# Mutating a nanobody against a Xanthocytophaga DUF695 protein

The target is a DUF695 domain-containing protein from Xanthocytophaga.

Target sequence: MNAHLFKTTKGLLLPNAFRWFVGQNLVSFEPWHFCSQLDEFTFATQRFQLENPAKRELITILRRHDRDDFAGFEIKDNQICENVIYYHPSFHNTQWNIICGEYKNLFAFVQKVVLPDMEEWTSTENAEEYFND

Starting nanobody, numbered sequentially: QVQLQESGGGLVQAGGSLRLSCTASGRTISDFAMGWFRQAPGKEREFVATVHGRTGYTDYADSVKGRFTISRDNAKNTVYLQMNSLKPEDTAVYYCAARDIQSTPSSPSEIYWGQGTQVTVSS

Computed backbone of the complex, before any changes:
Amino acid sequence: MNAHLFKTTKGLLLPNAFRWFVGQNLVSFEPWHFCSQLDEFTFATQRFQLENPAKRELITILRRHDRDDFAGFEIKDNQICENVIYYHPSFHNTQWNIICGEYKNLFAFVQKVVLPDMEEWTSTENAEEYFND
Amino acid sequence: QVQLQESGGGLVQAGGSLRLSCTASGRTISDFAMGWFRQAPGKEREFVATVHGRTGYTDYADSVKGRFTISRDNAKNTVYLQMNSLKPEDTAVYYCAARDIQSTPSSPSEIYWGQGTQVTVSS
């Protein structure tokens, strides 16, 4: 049961779309994965804060495991918003925006990024070989 | 290794337009976040605009929003900066830059720079 992902420790509720995905255990879309704990990707959130001095905040909830691509819900006025920020840390302090894309909600991100990435992998990875390890 | 060559700079009247080009060789621009920076005499180099090579996401400095447009042509391996409603404060050397979109904590993104092209906006 993934109900521990429904609220932060401070009681902020995650978007309902996210709760539906994790509540159904729809959390693996190779190469993309939802977090198993809400603090799992805190290191990435901290890099976002360091590399994006515009003071935007987010909670990172998705990662592409084969590289450092991350996605999170924006936080505004102490509320978790529905919009998704897709980013890749550069690990430099360059003043160069690290955002790869912005999406109005989780379904938009899944449709425009997650599913196309997974489809690409079906053309290069054999499921029997990849998952039968 | 990517090499960047800017062109299209010059002298223009205030209110006028210029289009800068940056052609990449050695690697495809789709592997990079492509950007334009500028540096006026005695000032630090500052961000102007970026376009993400994979997603097409764009961002602009507040000072140029609504006046400048970044675009790309992957077939020509070229990035453009369309500069409209130019002001004297836009006078600077403009640099094309490429930042690798794949980095890790142990292998931070490399940034590749062009040689720059002068833009001068007269009143």
């Amino acid at each position: 049961m993934n109900a521990h992902l429904f609220k932060t420790t401070k009681g902020l509720l995650l978007p309902n779309a996210f709760r539906w995905f994790v509540g159904q255990n729809l959390v693996s879309f190779e190469p993309w994965h939802f977090c198993s704990q809400l603090d799992e990707f805190t290191f990435a959130t901290q890099r976002f804060q360091l590399e994006n001095p515009a003071k935007r905040e987010l909670i990172t909830i998705l990662r592409r495991h084969d590289r450092d691509d991350f996605a999170g819900f924006e936080i505004k006025d102490n509320q978790i918003c529905e919009n998704v920020i897709y980013y890749h840390p550069s690990f430099h302090n360059t003043q160069w925006n690290i955002i790869c894309g912005e999406y109005k909600n989780l379904f938009a991100f899944v449709q425009k990024v997650v599913l196309p990435d997974m489809e690409e992998w079906t053309s290069t990875e054999n499921a029997e070989e990849y998952f039968n390890d | 290794q990517v090499q960047l060559q800017e062109s299209g700079g010059g002298l223009v009247q205030a209110g006028g337009s210029l289009r800068l080009s940056c052609t990449a060789s050695g690697r495809t621009i789709s592997d990079f976040a492509m950007g334009w920076f500028r540096q006026a005499p005695g000032k630090e180099r500052e961000f102007v605009a970026t376009v993400h090579g994979r997603t097409g996401y764009t961002d602009y400095a507040d000072s140029v929003k609504g006046r400048f447009t970044i675009s790309r042509d992957n077939a020509k391996n070229t990035v453009y900066l369309q500069m409209n409603s130019l002001k004297p404060e836009d006078t600077a050397v403009y640099y094309c830059a490429a930042r690798d979109i794949q980095s890790t904590p142990s292998s931070p993104s490399e940034i590749y720079w062009g040689q720059g092209t002068q833009v001068t906006v007269s009143s």

All structures and binding outcomes here come from computation, and none is a measurement.

## CDR2 and the target's Trp96 to Glu102 stretch

Round 1 changes the binder's aspartate 59 to lysine and arginine 99 to glutamine, and the pair is flagged as probably binding far more loosely than the starting design. Originally, Asp59 in CDR2 hydrogen-bonds to target Asn97, while Arg99 in CDR3 bonds to that residue's backbone and lies against target Ser90 and Trp96. The mutant cannot be placed reliably, and either change could be responsible. The starting sequence remains the working design.

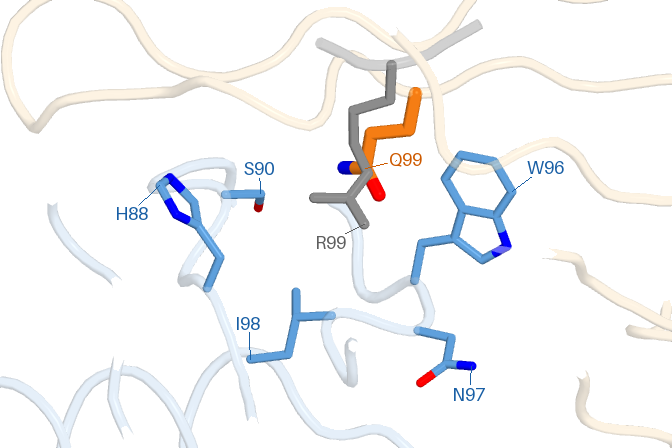
Arginine 99 to glutamine near target Ser90, Trp96 and Asn97, with the old side chain gray, the new one orange and target residues blue. Here and below, any dashes link polar atoms that lie close in one sampled model; the text counts only contacts that most of the models share.

Round 2 takes glycine 35 to leucine and tyrosine 57 to phenylalanine, and the model reports impaired binding. Phe57 still covers the target from Ile99 to Glu102 but lacks the hydroxyl that bonded to Glu102. In CDR1, Gly35 grazed target Trp96, whereas Leu35 makes no lasting contact, and binder Ala33 and Thr50 lose Trp96 too. The missing hydroxyl or the added bulk could explain the result, and neither is kept.

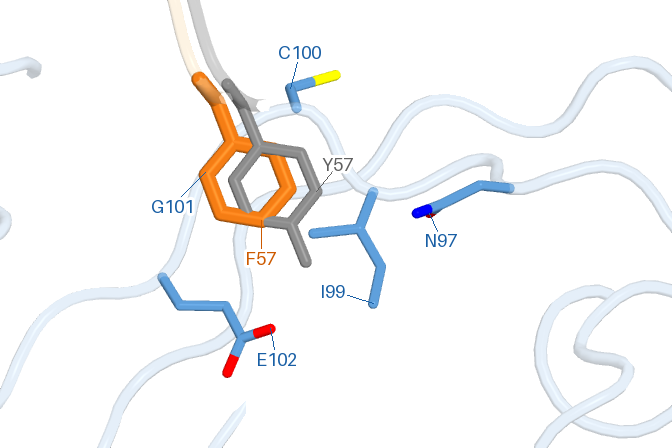
Tyrosine 57 to phenylalanine beside target Ile99, Cys100, Gly101 and Glu102.

In round 3, arginine 54 to tyrosine is predicted to make binding stronger. Arg54 in CDR2 sat near another positive charge, target Arg67. Tyrosine removes that likely repulsion and hydrogen-bonds to Asp117 on a target helix, while the binder's framework Phe47 gains contact with target Gln95. Tyr54 joins the working design.

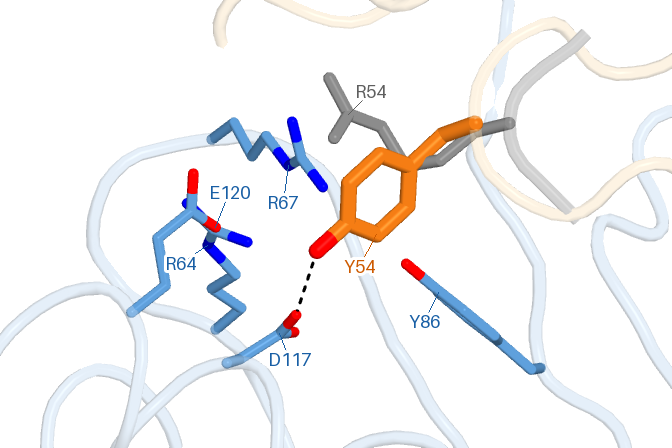
Arginine 54 to tyrosine near target Arg67 and Asp117.

Round 4 tries tyrosine 54 to phenylalanine, a variant expected to bind the target worse. Without the hydroxyl, the bond to target Asp117 disappears and the ring finds no steady partner. A neutral ring alone apparently offers less in this charged neighborhood, so Tyr54 stays.

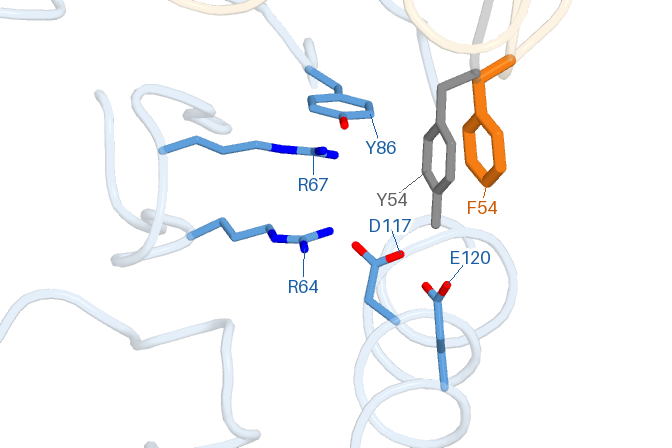
Tyrosine 54 to phenylalanine near target Arg67 and Asp117.

In round 5, threonine 50 to arginine greatly hinders modelled binding. Thr50 in CDR2 both touches and hydrogen-bonds to target Trp96, and its replacement leaves no dependable model of the complex. A long, charged side chain probably cannot fit so close to the tryptophan. Thr50 is retained.

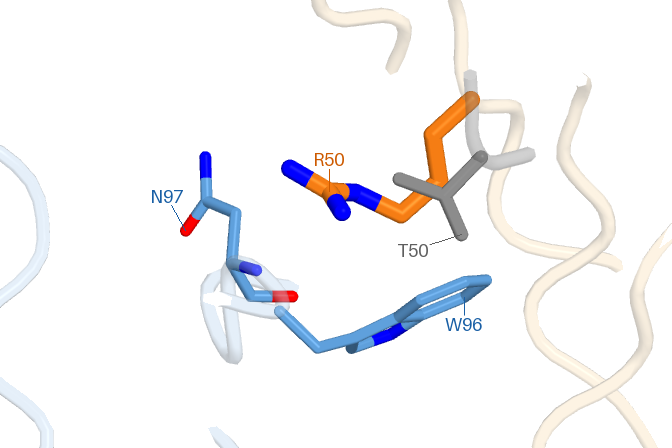
Threonine 50 to arginine beside target Trp96 and Asn97.

## CDR3 and the rim of the CDR2 patch

Round 6, proline 108 to lysine, comes out as probably indistinguishable from the working design. Lysine rests against target Phe91 and His92 as the CDR3 proline did, plausibly using its hydrocarbon stem. Binder Gln102 gains a hydrogen bond to target Arg67, while others are lost, including those from Tyr54 to target Asp117 and from the Ile101 backbone to target His88. The mutation is not adopted.

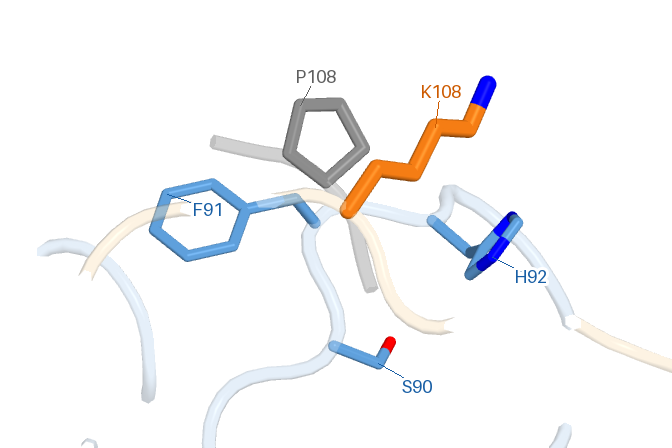
Proline 108 to lysine beside target Phe91 and His92.

For round 7, glycine 35 to serine with aspartate 59 to serine, the model gives severely impaired binding. No trustworthy placement emerges. Serine may be too short to replace the bond from Asp59 to target Asn97, or may crowd target Trp96 from position 35. Both positions have changed only in pairs, so the cause stays open, and both revert.

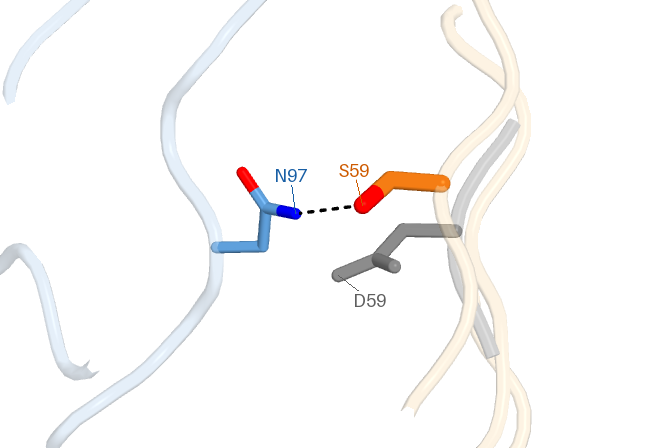
Aspartate 59 to serine beside target Asn97.

Round 8 combines alanine 98 to glycine with threonine 104 to valine, which on this prediction would weaken binding. Both CDR3 positions are marginal: 98 skims target Trp96 before and after, and 104 keeps a faint contact with target Asp68 while losing Phe91. New hydrogen bonds reach target Arg67 and Asp68, but Arg99 loses its bond to target Asn97, and Ile101 its bond to target His88. A shift in the loop may be the cost, and the pair is dropped.

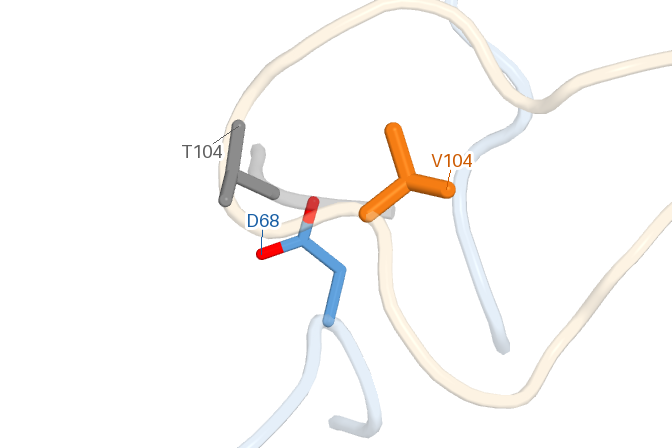
Threonine 104 to valine beside target Asp68.

The round 9 variant, tyrosine 54 to tryptophan, is computed to bind worse. The larger ring only brushes target Asp117 and makes no hydrogen bond, although binder Ser103 gains contact with target Phe91. As with phenylalanine, aromatic surface does not seem to substitute for tyrosine's hydroxyl. Tyr54 stays.

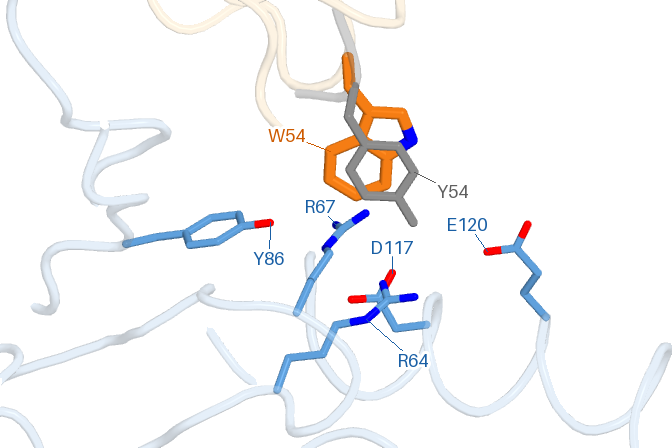
Tyrosine 54 to tryptophan near target Arg67 and Asp117.

In round 10, threonine 50 to serine together with serine 107 to arginine hinders predicted binding. Ser50 still touches target Trp96 but no longer hydrogen-bonds to it, perhaps because threonine's methyl group helped orient the hydroxyl. Arg107 gives up the light CDR3 contact with target Ser90 and Phe91, and binder Phe47 and Ile111 lose target Gln95 and His92, respectively. The two effects cannot be separated, and neither mutation is kept.

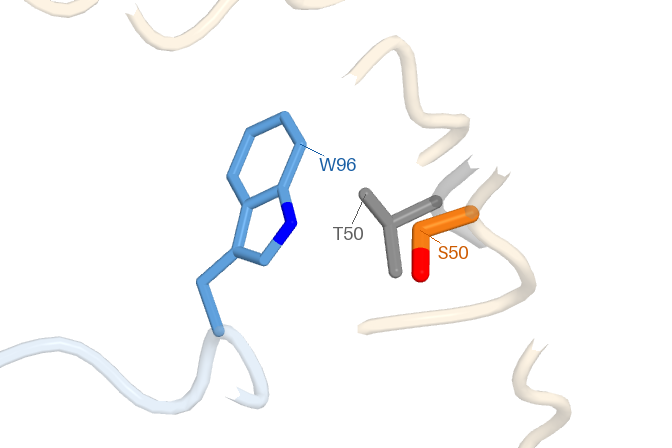
Threonine 50 to serine beside target Trp96.

## The target's His88 to His92 loop

Round 11, serine 109 to tyrosine, is flagged as probably far looser than the working design. Ser109 in CDR3 nestles against target Ser90, pairs with it backbone to backbone, and also bonds through its backbone to target His92. Tyrosine keeps the His92 bond, touches target His88 and Phe91 and bonds to target Asp68, but loses the backbone pairing. The bulky ring probably disturbs a close fit that its new contacts cannot replace. Ser109 stays.

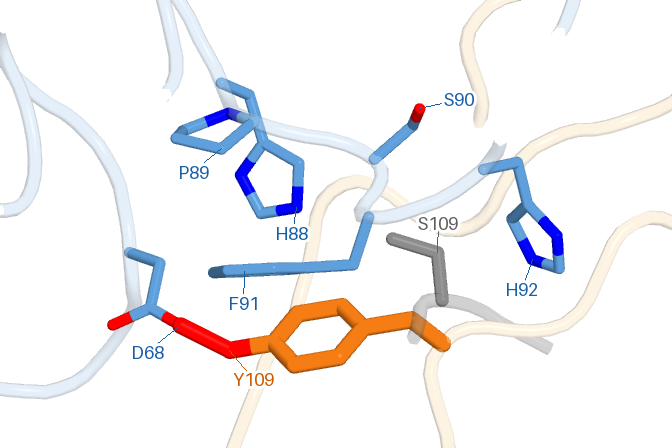
Serine 109 to tyrosine among target Asp68, His88, Ser90, Phe91 and His92.

Round 12 changes isoleucine 101 to glutamate and proline 108 to tryptophan, and modelled binding is badly impaired. The backbone bond from CDR3 position 101 moves from target His88 to target Arg67. Trp108 loses proline's contacts with target Phe91 and His92, and Ser109 no longer rests against target Ser90. This suggests a displaced loop, though either mutation could cause it. Both are discarded.

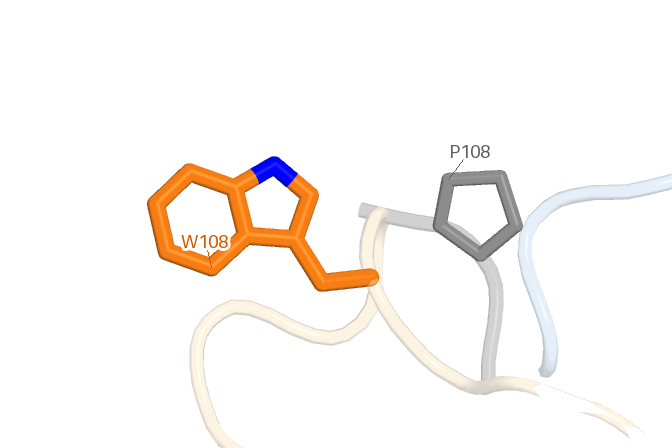
Proline 108 to tryptophan, with the old binder laid onto the new pose and no target residue close enough to draw.

## The strand around target Cys100

In round 13, tyrosine 57 to leucine is predicted to make binding much weaker. Tyr57 spans target Ile99 to Glu102 and hydrogen-bonds to the glutamate, whereas the leucine variant has no reliable bound arrangement. Leucine is hydrophobic but offers neither a flat ring nor a hydroxyl, which this strand appears to favor. Tyr57 is retained.

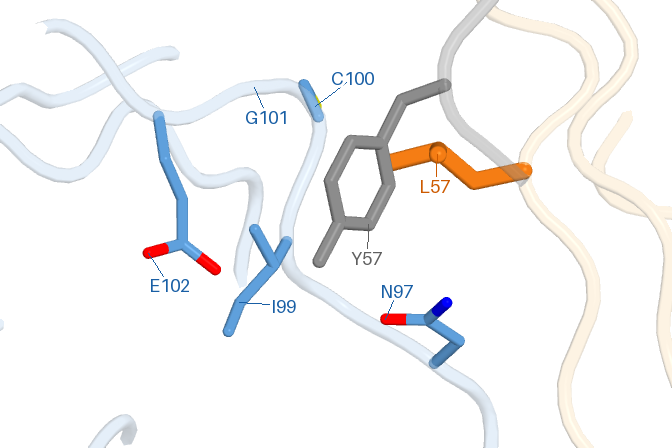
Tyrosine 57 to leucine beside target Ile99, Cys100, Gly101 and Glu102.

The round 14 variant, threonine 55 to glutamate with serine 107 to threonine, is expected to bind far worse. Thr55 in CDR2 sits against target Tyr86 and Cys100 and bonds to the Cys100 backbone, while Ser107 makes only glancing contact. The mutant cannot be positioned with confidence. A longer, charged residue at 55 is the likelier culprit, but it is not tested alone. The working design is unchanged.

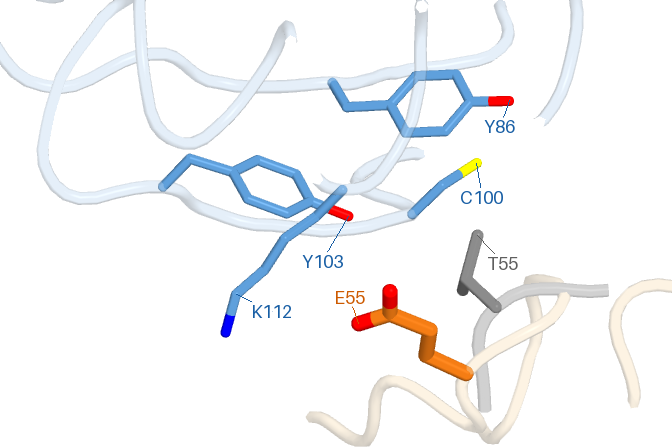
Threonine 55 to glutamate near target Tyr86, Cys100 and Tyr103.

## CDR3 and the loops around target Arg67 and Ser90

In round 15, isoleucine 101 to threonine with threonine 104 to proline helps predicted binding. Neither new residue does much directly: Thr101 grazes target Arg67 and His88, giving up the backbone bond to His88, and Pro104 skims target Asp68. However, binder Gln102 now hydrogen-bonds to target Arg67, and Pro105 lies against target Asp66 and Arg67. Proline restricts the backbone and may favor this loop shape, though neither mutation can be credited alone. Tyr54 loses its bond to target Asp117, so that bond is apparently dispensable here. Both mutations join the working design.

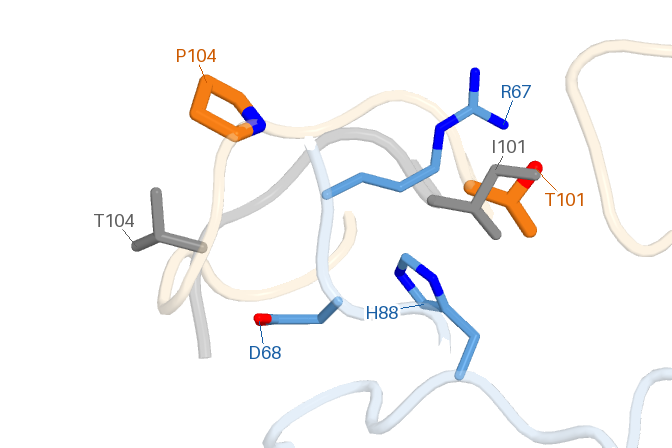
Isoleucine 101 to threonine and threonine 104 to proline near target Arg67, Asp68 and His88.

Round 16, tyrosine 57 to aspartate with serine 109 to histidine, is flagged as probably much looser. No credible pose remains. Asp57 removes the ring and puts a negative charge near target Glu102, while His109 adds bulk beside target Ser90. Earlier single mutations suggest that either could be damaging, and neither is kept.

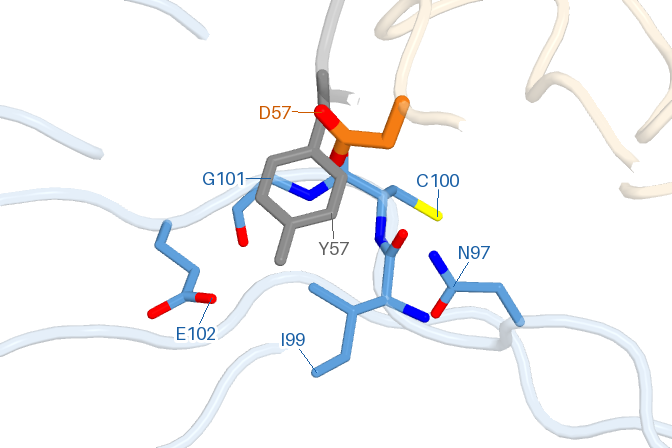
Tyrosine 57 to aspartate beside the target stretch from Ile99 to Glu102.

For round 17, serine 107 to valine with serine 109 to alanine, the model reports essentially unaltered binding. Val107 brushes target Asp68 and Phe91 as serine did. Ala109 preserves the close contact with target Ser90 and the backbone bonds to Ser90 and His92, suggesting that small size matters more here than a hydroxyl. The working design keeps its serines.

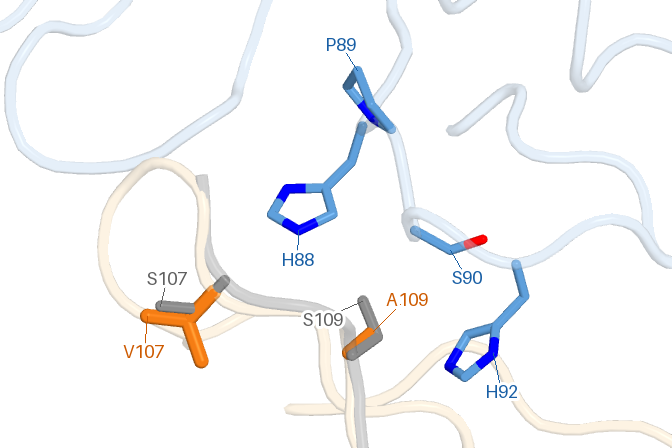
Serine 109 to alanine and serine 107 to valine near target His88, Pro89, Ser90 and His92.

Round 18 changes arginine 99 to tyrosine and serine 106 to lysine, which on this prediction would make binding far weaker. Arg99 lies against target Ser90, Trp96 and Ile98 and bonds to the backbone of Trp96 and Asn97. Tyr99 bonds instead to the backbone of target His88 and Ser90. Lys106 keeps a backbone bond to target Asp68 and reaches target Phe43, but binder Phe47 loses target Gln95 and Trp96, and Pro108 loses target Phe91. Losing arginine's anchoring is a plausible cause, though lysine may contribute. Both are dropped.

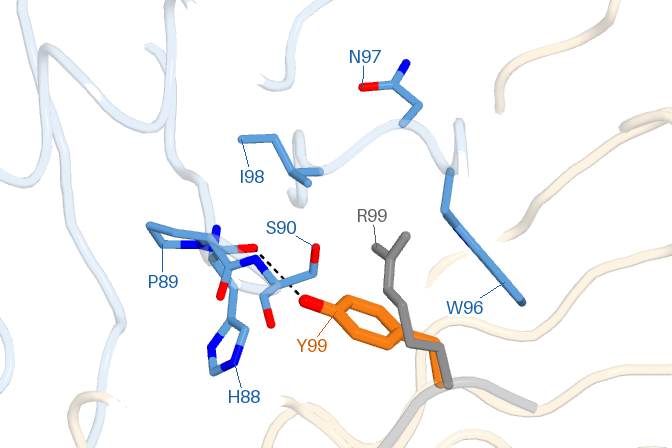
Arginine 99 to tyrosine among target His88, Ser90, Trp96, Asn97 and Ile98.

## The whole interface

The best design overall carries arginine 54 to tyrosine, isoleucine 101 to threonine and threonine 104 to proline. It has a confidently modelled interface and is predicted to bind far better than the start.

Final nanobody: QVQLQESGGGLVQAGGSLRLSCTASGRTISDFAMGWFRQAPGKEREFVATVHGYTGYTDYADSVKGRFTISRDNAKNTVYLQMNSLKPEDTAVYYCAARDTQSPPSSPSEIYWGQGTQVTVSS

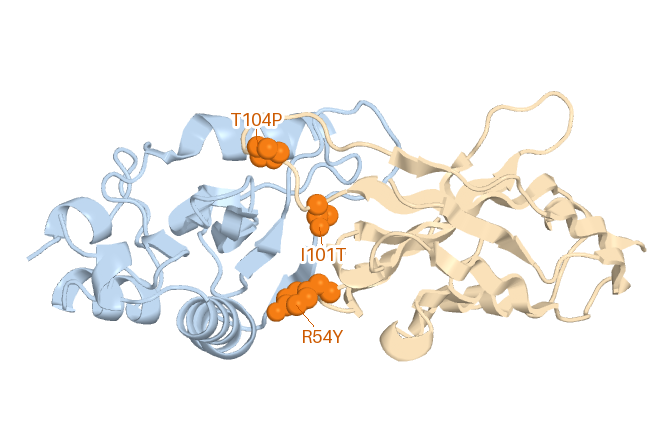
The final complex, with the target pale blue, the binder pale orange and the side chains that differ from the start as orange spheres.

The predictions favor preserving the cradle around target Trp96, formed by binder Ala33, Phe37, Phe47, Thr50, Ala97 and Arg99. Position 50 appears to need a compact hydrogen-bonding side chain. Binder Gly35, Thr55, Asp59 and Arg99 are also safest left alone, although the evidence comes only from paired mutations.

Along the target strand, the predictions favor a tyrosine at binder position 57, with its ring over Cys100 and Gly101 and its hydroxyl at Glu102. At position 54, near target Arg67, they prefer neutral, polar tyrosine to positively charged arginine or to the other rings tried, even though its bond to target Asp117 does not persist.

In CDR3, they favor a small residue at 109, allowing backbone pairing with target Ser90, and the combination of Thr101 and Pro104, with which the loop meets target Asp66 to Asp68. Positions 107 and 108 tolerate some substitutions without predicted gain. The changes to avoid are bulk at 109, a long charged residue at 50 and loss of the ring at 57, and extra contacts seem a poor trade when they displace the backbone bonds already in place.